Nanobody design against a predicted transcriptional regulator from Hahella

A single glutamate on a target helix sits at the center of this site, with apolar side chains nearby and a phenylalanine-bearing loop to one side. The target is a predicted transcriptional regulator from Hahella, possibly just one domain of it, and the binder is a nanobody. All structures and outcomes here are computed, with each predicted complex judged at its interface, and nothing is measured.

Target sequence: MYIGKLAKLTGTTPKAIRHYEALGLLPEPQRREKYRVYSDDDVEAVTLIKQAQSLGFKLSELRKLVEGVNVSEGFPFDAAIAMVKLKRETLHEEMQAIQSLDKRLKQLQEDLQNSSCRC

Starting nanobody: DVQLQESGGGSVQAGGSLTLSCTASGLTRSIIRSGWYRQAPGKERELIATIWFFGLLFYKDSVQGRFIITRDNTGDNTKSTVTLQMNRLKPEDTAVYYCNTRNGSTGKDTWGQGTRVTVSS

Numbering runs sequentially along each chain, without an antibody scheme. The central glutamate is target Glu44, which forms a salt bridge with binder Arg33 and hydrogen bonds with binder Thr50 and Trp52. Each variant is compared with the template, meaning the best design so far, which is initially the starting nanobody.

Variant 1. Phe58 to Leu, in the binder's CDR2, is predicted to diminish binding sharply. Phe58 lies against target Val43 and Glu44, whereas with Leu the model finds no reliable placement for the nanobody. Both side chains are hydrophobic, so the flat shape of the ring may be what suits this surface.

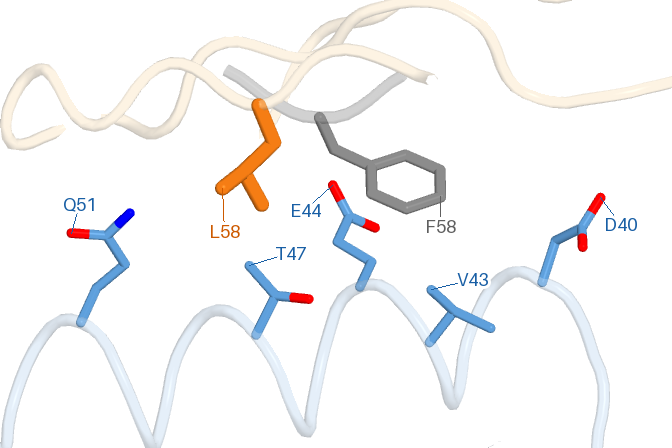
Phe58 to Leu near target Val43 and Glu44, with the old side chain in gray, the new one in orange and target residues in blue. Only one of the repeated predictions is pictured each time, with dashes for its possible hydrogen bonds; some don't hold up in repeat predictions, and the text doesn't count them.

Variant 2. With Arg33 to Ser in CDR1 plus Phe58 to Leu, the nanobody is predicted to bind far worse. The edits remove the salt bridge to target Glu44 and the ring over Val43, and the docking becomes uncertain. Leu58 alone already does this, so the effect of Ser33 is unknown.

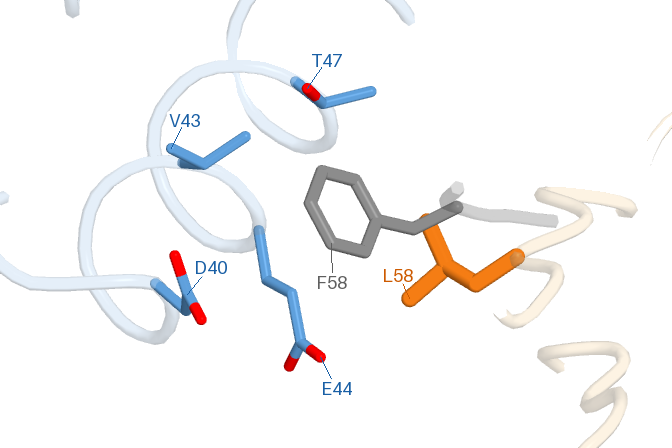
Phe58 to Leu beside target Asp40, Val43, Glu44 and Thr47.

Variant 3. Arg33 to Phe makes the nanobody much less likely to bind, by the model. Phe cannot replace the salt bridge to target Glu44, and no dependable complex emerges. This single edit suggests that the glutamate needs its positively charged partner.

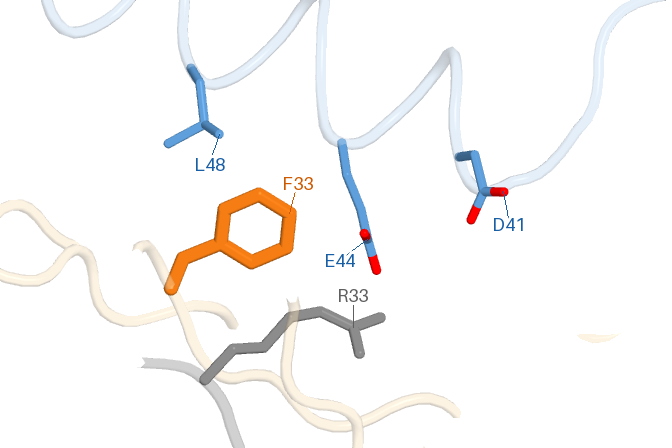
Arg33 to Phe near target Asp41, Glu44 and Leu48.

Variant 4. Phe53 to Ile in CDR2, together with Asn103 to Ser in CDR3, is predicted to boost binding. Ile53 rests on target Phe75 and Phe77 just as Phe did, and neither residue at 103 makes lasting contact. The backbone of binder Leu57 gains a hydrogen bond to target Gln51, while binder Leu47 leaves target Asp40. The new bond may help, but neither edit can be credited alone. Both enter the template.

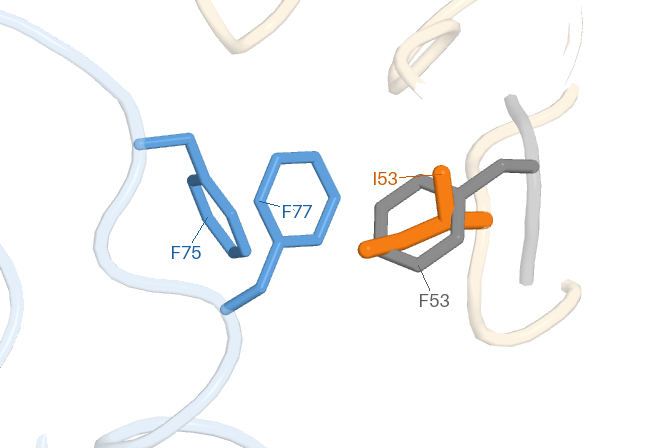
Phe53 to Ile beside target Phe75 and Phe77.

Variant 5. Gly104 to Tyr, in CDR3, is predicted to bind worse. Gly104 makes a backbone-to-backbone hydrogen bond with target Phe75, which Tyr trades for packing against Gly74, Phe75 and Phe77. Binder Ile53 also loses Phe75. Binder Arg33 and Tyr37 gain polar contacts with target Asp41, and Leu47 with target Asp40, but these apparently fail to compensate.

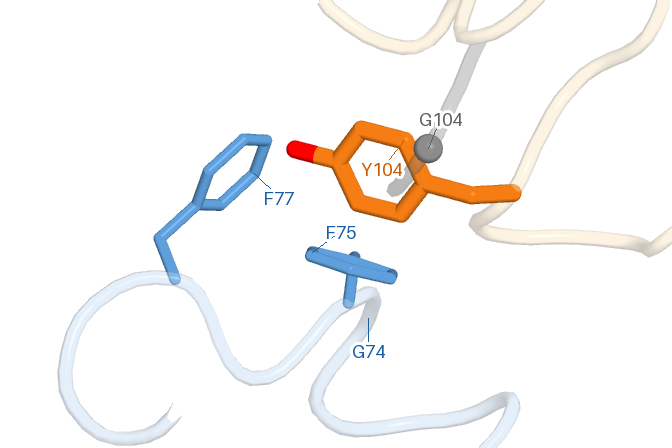
Gly104 to Tyr near target Gly74, Phe75 and Phe77.

Variant 6. The pairing of Ile53 to Thr and Gly104 to Pro is predicted to diminish binding. Thr53 only grazes target Phe77, where Ile covers both Phe75 and Phe77. Pro104 loses the backbone bond to Phe75 and just brushes target Val69. New contacts from binder Tyr37, Leu47 and Phe54, to target Asp41, Asp40 and Phe75 respectively, seem too little to offset this. Either edit could be responsible.

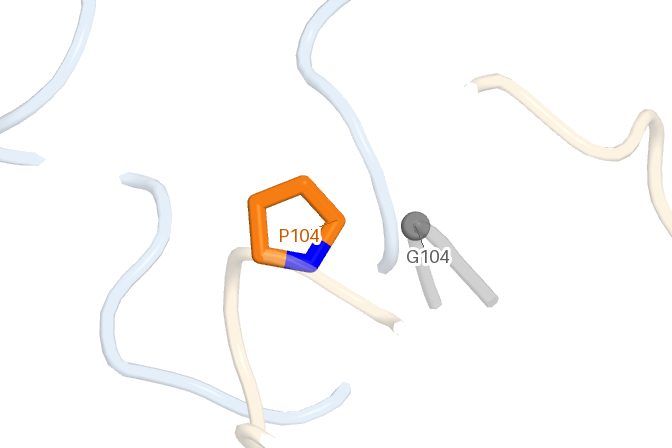
Gly104 to Pro, with the old binder laid onto the new pose and no target residue close enough to draw.

Variant 7. Phe54 to Ile with Phe58 to Lys, both in CDR2, is predicted to bind much worse. In the template, Phe54 hardly reaches target Phe75, while Phe58 covers Val43, Glu44 and Thr47. The variant has no trustworthy docked position. Losing the ring at 58 is the likelier cause, given variant 1, even though a lysine might seem a good match for this acidic helix.

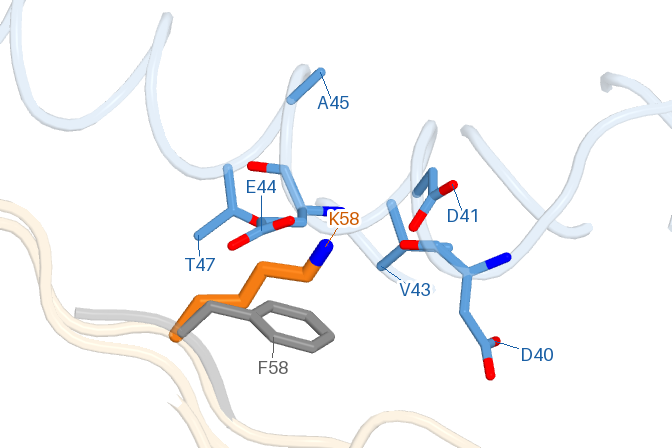
Phe58 to Lys near target Val43, Glu44 and Thr47, with the variant laid onto the earlier design's pose.

Variant 8. Leu56 to Phe, in CDR2, makes the nanobody more likely to bind, by the model. The template's Leu56 contacts only target Leu48, whereas Phe spreads across Leu48, Gln51, Ala52 and Leu55. The larger ring probably buries more of this mostly apolar helix face, outweighing the contacts that binder Ile53 loses with target Phe75 and binder Phe58 with target Thr47. Phe56 joins the template.

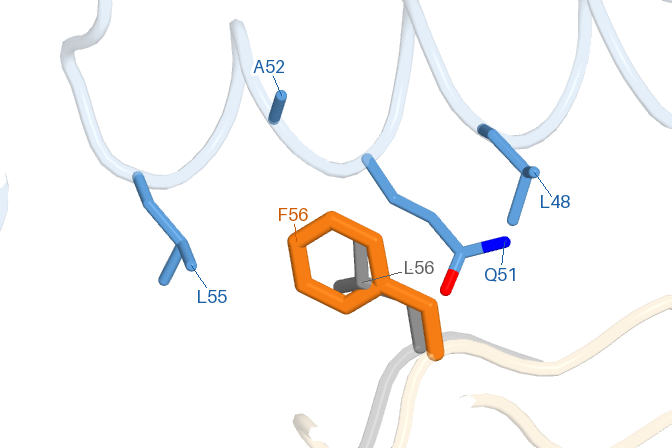
Leu56 to Phe against target Leu48, Gln51, Ala52 and Leu55.

Variant 9. Gly104 to Val is predicted to diminish binding. Val leans on target Phe75, but the backbone hydrogen bond is gone, while binder Leu47 and Phe58 regain target Asp40 and Thr47, respectively. Tyr, Pro and Val all lose that bond, which suggests that it needs the close approach or flexibility of glycine.

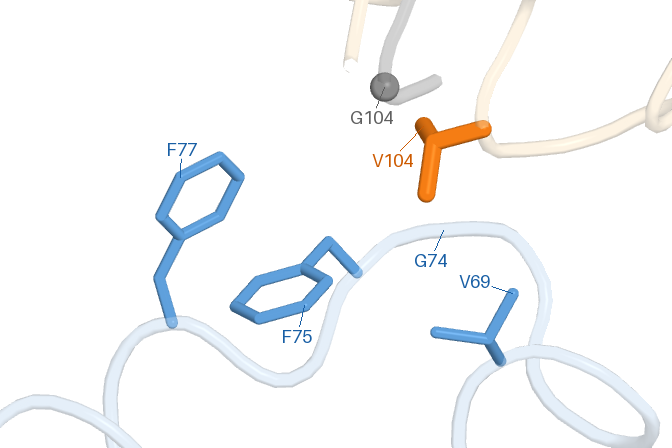
Gly104 to Val near target Val69, Gly74, Phe75 and Phe77.

Variant 10. Thr50 to Tyr and Phe56 to Ser, both in CDR2, leave the nanobody far less likely to bind, by the model. Thr50 hydrogen bonds to target Glu44 and Phe56 covers the patch from Leu48 to Leu55, and with both replaced the binding position is unresolved. Tyr may crowd the glutamate and Ser may leave the patch bare, but the effects cannot be separated.

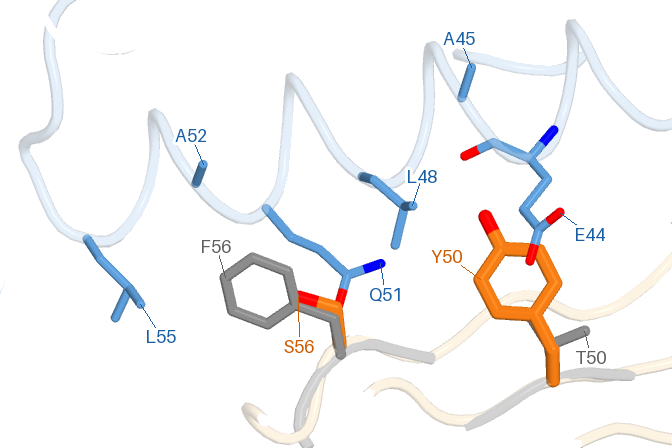
Thr50 to Tyr and Phe56 to Ser near target Glu44, Leu48 and Leu55, with the variant laid onto the earlier design's pose.

Variant 11. Phe54 to Gly with Phe58 to Tyr is predicted to bind better. Phe54 by now rests against target Phe75, and Gly gives up that contact. Tyr58 keeps an aromatic ring on target Val43 and Glu44. The contacts do not explain the gain or show which edit supplies it. Both are carried into the template.

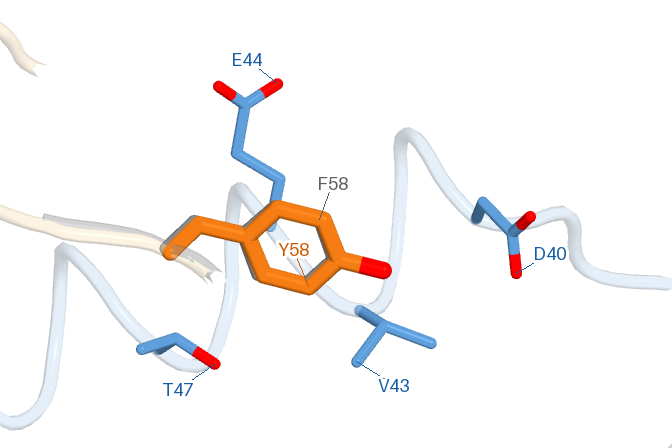
Phe58 to Tyr beside target Asp40, Val43, Glu44 and Thr47.

Variant 12. Combining Arg33 to His with Thr50 to Ile is predicted to diminish binding greatly. Both original residues make polar contacts with target Glu44, and without them the model cannot place the nanobody with any certainty. His is shorter than Arg and usually neutral, and Ile has no hydroxyl, so the glutamate probably loses both partners.

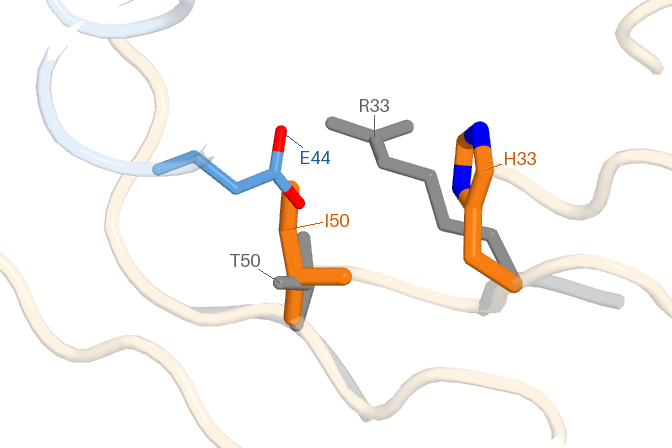
Arg33 to His and Thr50 to Ile around target Glu44, with the variant laid onto the earlier design's pose.

Variant 13. With Tyr58 to Lys and, in CDR3, Ser105 to Phe, the nanobody is predicted to bind far worse. The ring over target Val43 and Glu44 is removed, and no reliable complex results. Ser105 only skims target Glu73, Gly74 and Phe77, so bulk there could also interfere, though the outcome echoes the earlier Lys58 variant.

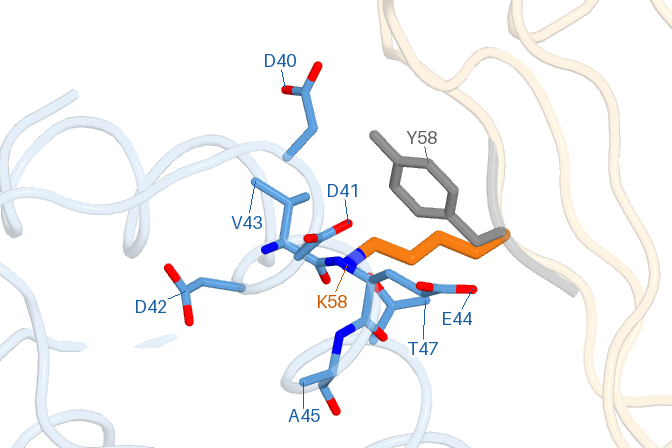
Tyr58 to Lys near target Asp40, Val43 and Glu44, with the variant laid onto the earlier design's pose.

Variant 14. Ser30 to Thr in CDR1, along with Ile53 to Gly, is less likely to bind, by the model. Ser and Thr both brush target Phe77, while Gly53 loses the light contact Ile has with it. So small a change hardly explains the result, although a glycine next to Gly54 and Gly55 might make CDR2 too flexible.

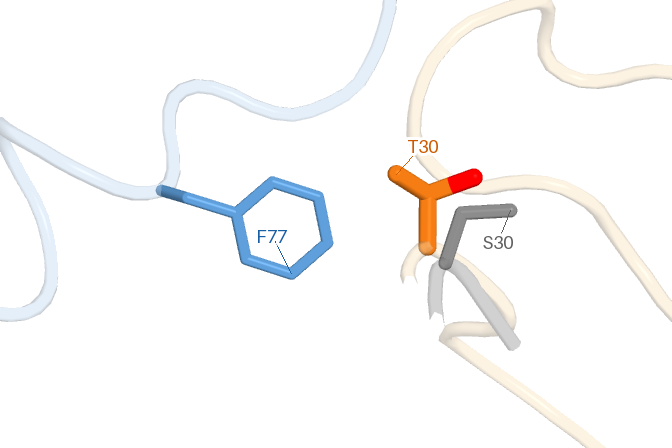
Ser30 to Thr near target Phe77.

Variant 15. Tyr58 to Ala plus Ser105 to Ala is predicted to bind worse. Ala58 touches target Glu44 and Thr47 but loses Val43, while Ala105 keeps serine's faint contacts with the target loop. The missing ring is the likelier cause. Still, the nanobody stays docked with Ala58, unlike with Leu58 in an earlier template, so size alone does not explain this position.

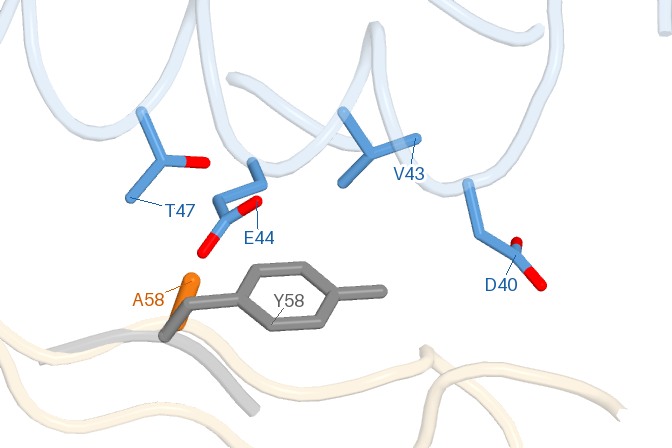
Tyr58 to Ala beside target Asp40, Val43, Glu44 and Thr47.

Variant 16. Tyr58 to Arg together with Ser105 to Tyr is predicted to diminish binding severely. The ring on target Val43 and Glu44 again gives way to a long, charged chain, a bulky residue again borders the target loop, and the docking is uncertain. As in variant 13, either edit may contribute.

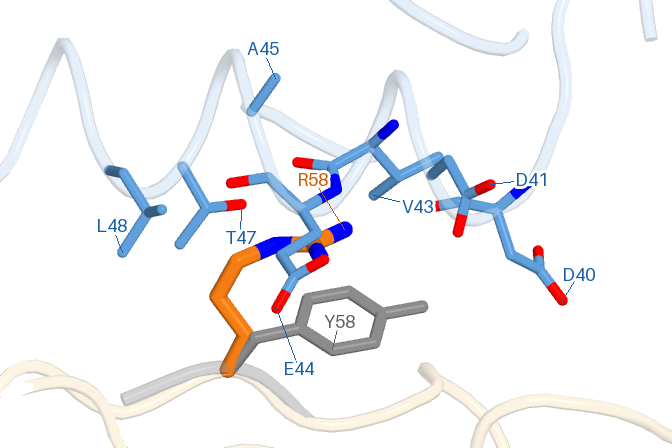
Tyr58 to Arg near target Val43, Glu44 and Thr47, with the variant laid onto the earlier design's pose.

The best design overall is variant 11, which carries Phe53 to Ile, Phe54 to Gly, Leu56 to Phe, Phe58 to Tyr and Asn103 to Ser. It is predicted to bind far better than the starting nanobody, and its interface is modelled with confidence.

Final nanobody: DVQLQESGGGSVQAGGSLTLSCTASGLTRSIIRSGWYRQAPGKERELIATIWIGGFLYYKDSVQGRFIITRDNTGDNTKSTVTLQMNRLKPEDTAVYYCNTRSGSTGKDTWGQGTRVTVSS

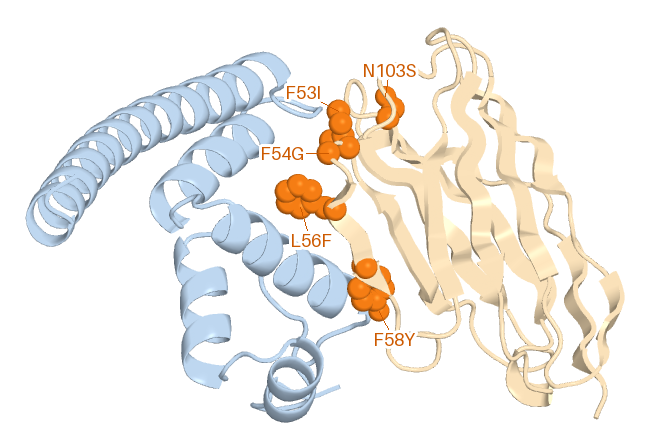
The whole final complex, with the target in pale blue, the binder in pale orange and side chains that differ from the start as orange spheres.

The predictions favor a binder that surrounds target Glu44, with Arg33 supplying positive charge and Thr50 and Trp52 supplying hydrogen bonds. They also favor aromatic rings along the target helix, with Phe56 over Leu48, Gln51, Ala52 and Leu55, and Tyr or Phe at 58 over Val43 and Glu44. At the target loop, they favor Gly104 for its backbone bond to Phe75. The final model also has binder Ile32 against target Phe75, Lys60 paired with target Asp40 and the Leu57 backbone bonded to target Gln51, though none of these positions is varied.

The predictions argue against removing the polar partners of target Glu44, replacing the binder's ring at 58, or adding a side chain at 104. Shrinking binder residues 53 or 56 and adding bulk at 105 also look unfavorable, but that evidence comes only from paired edits.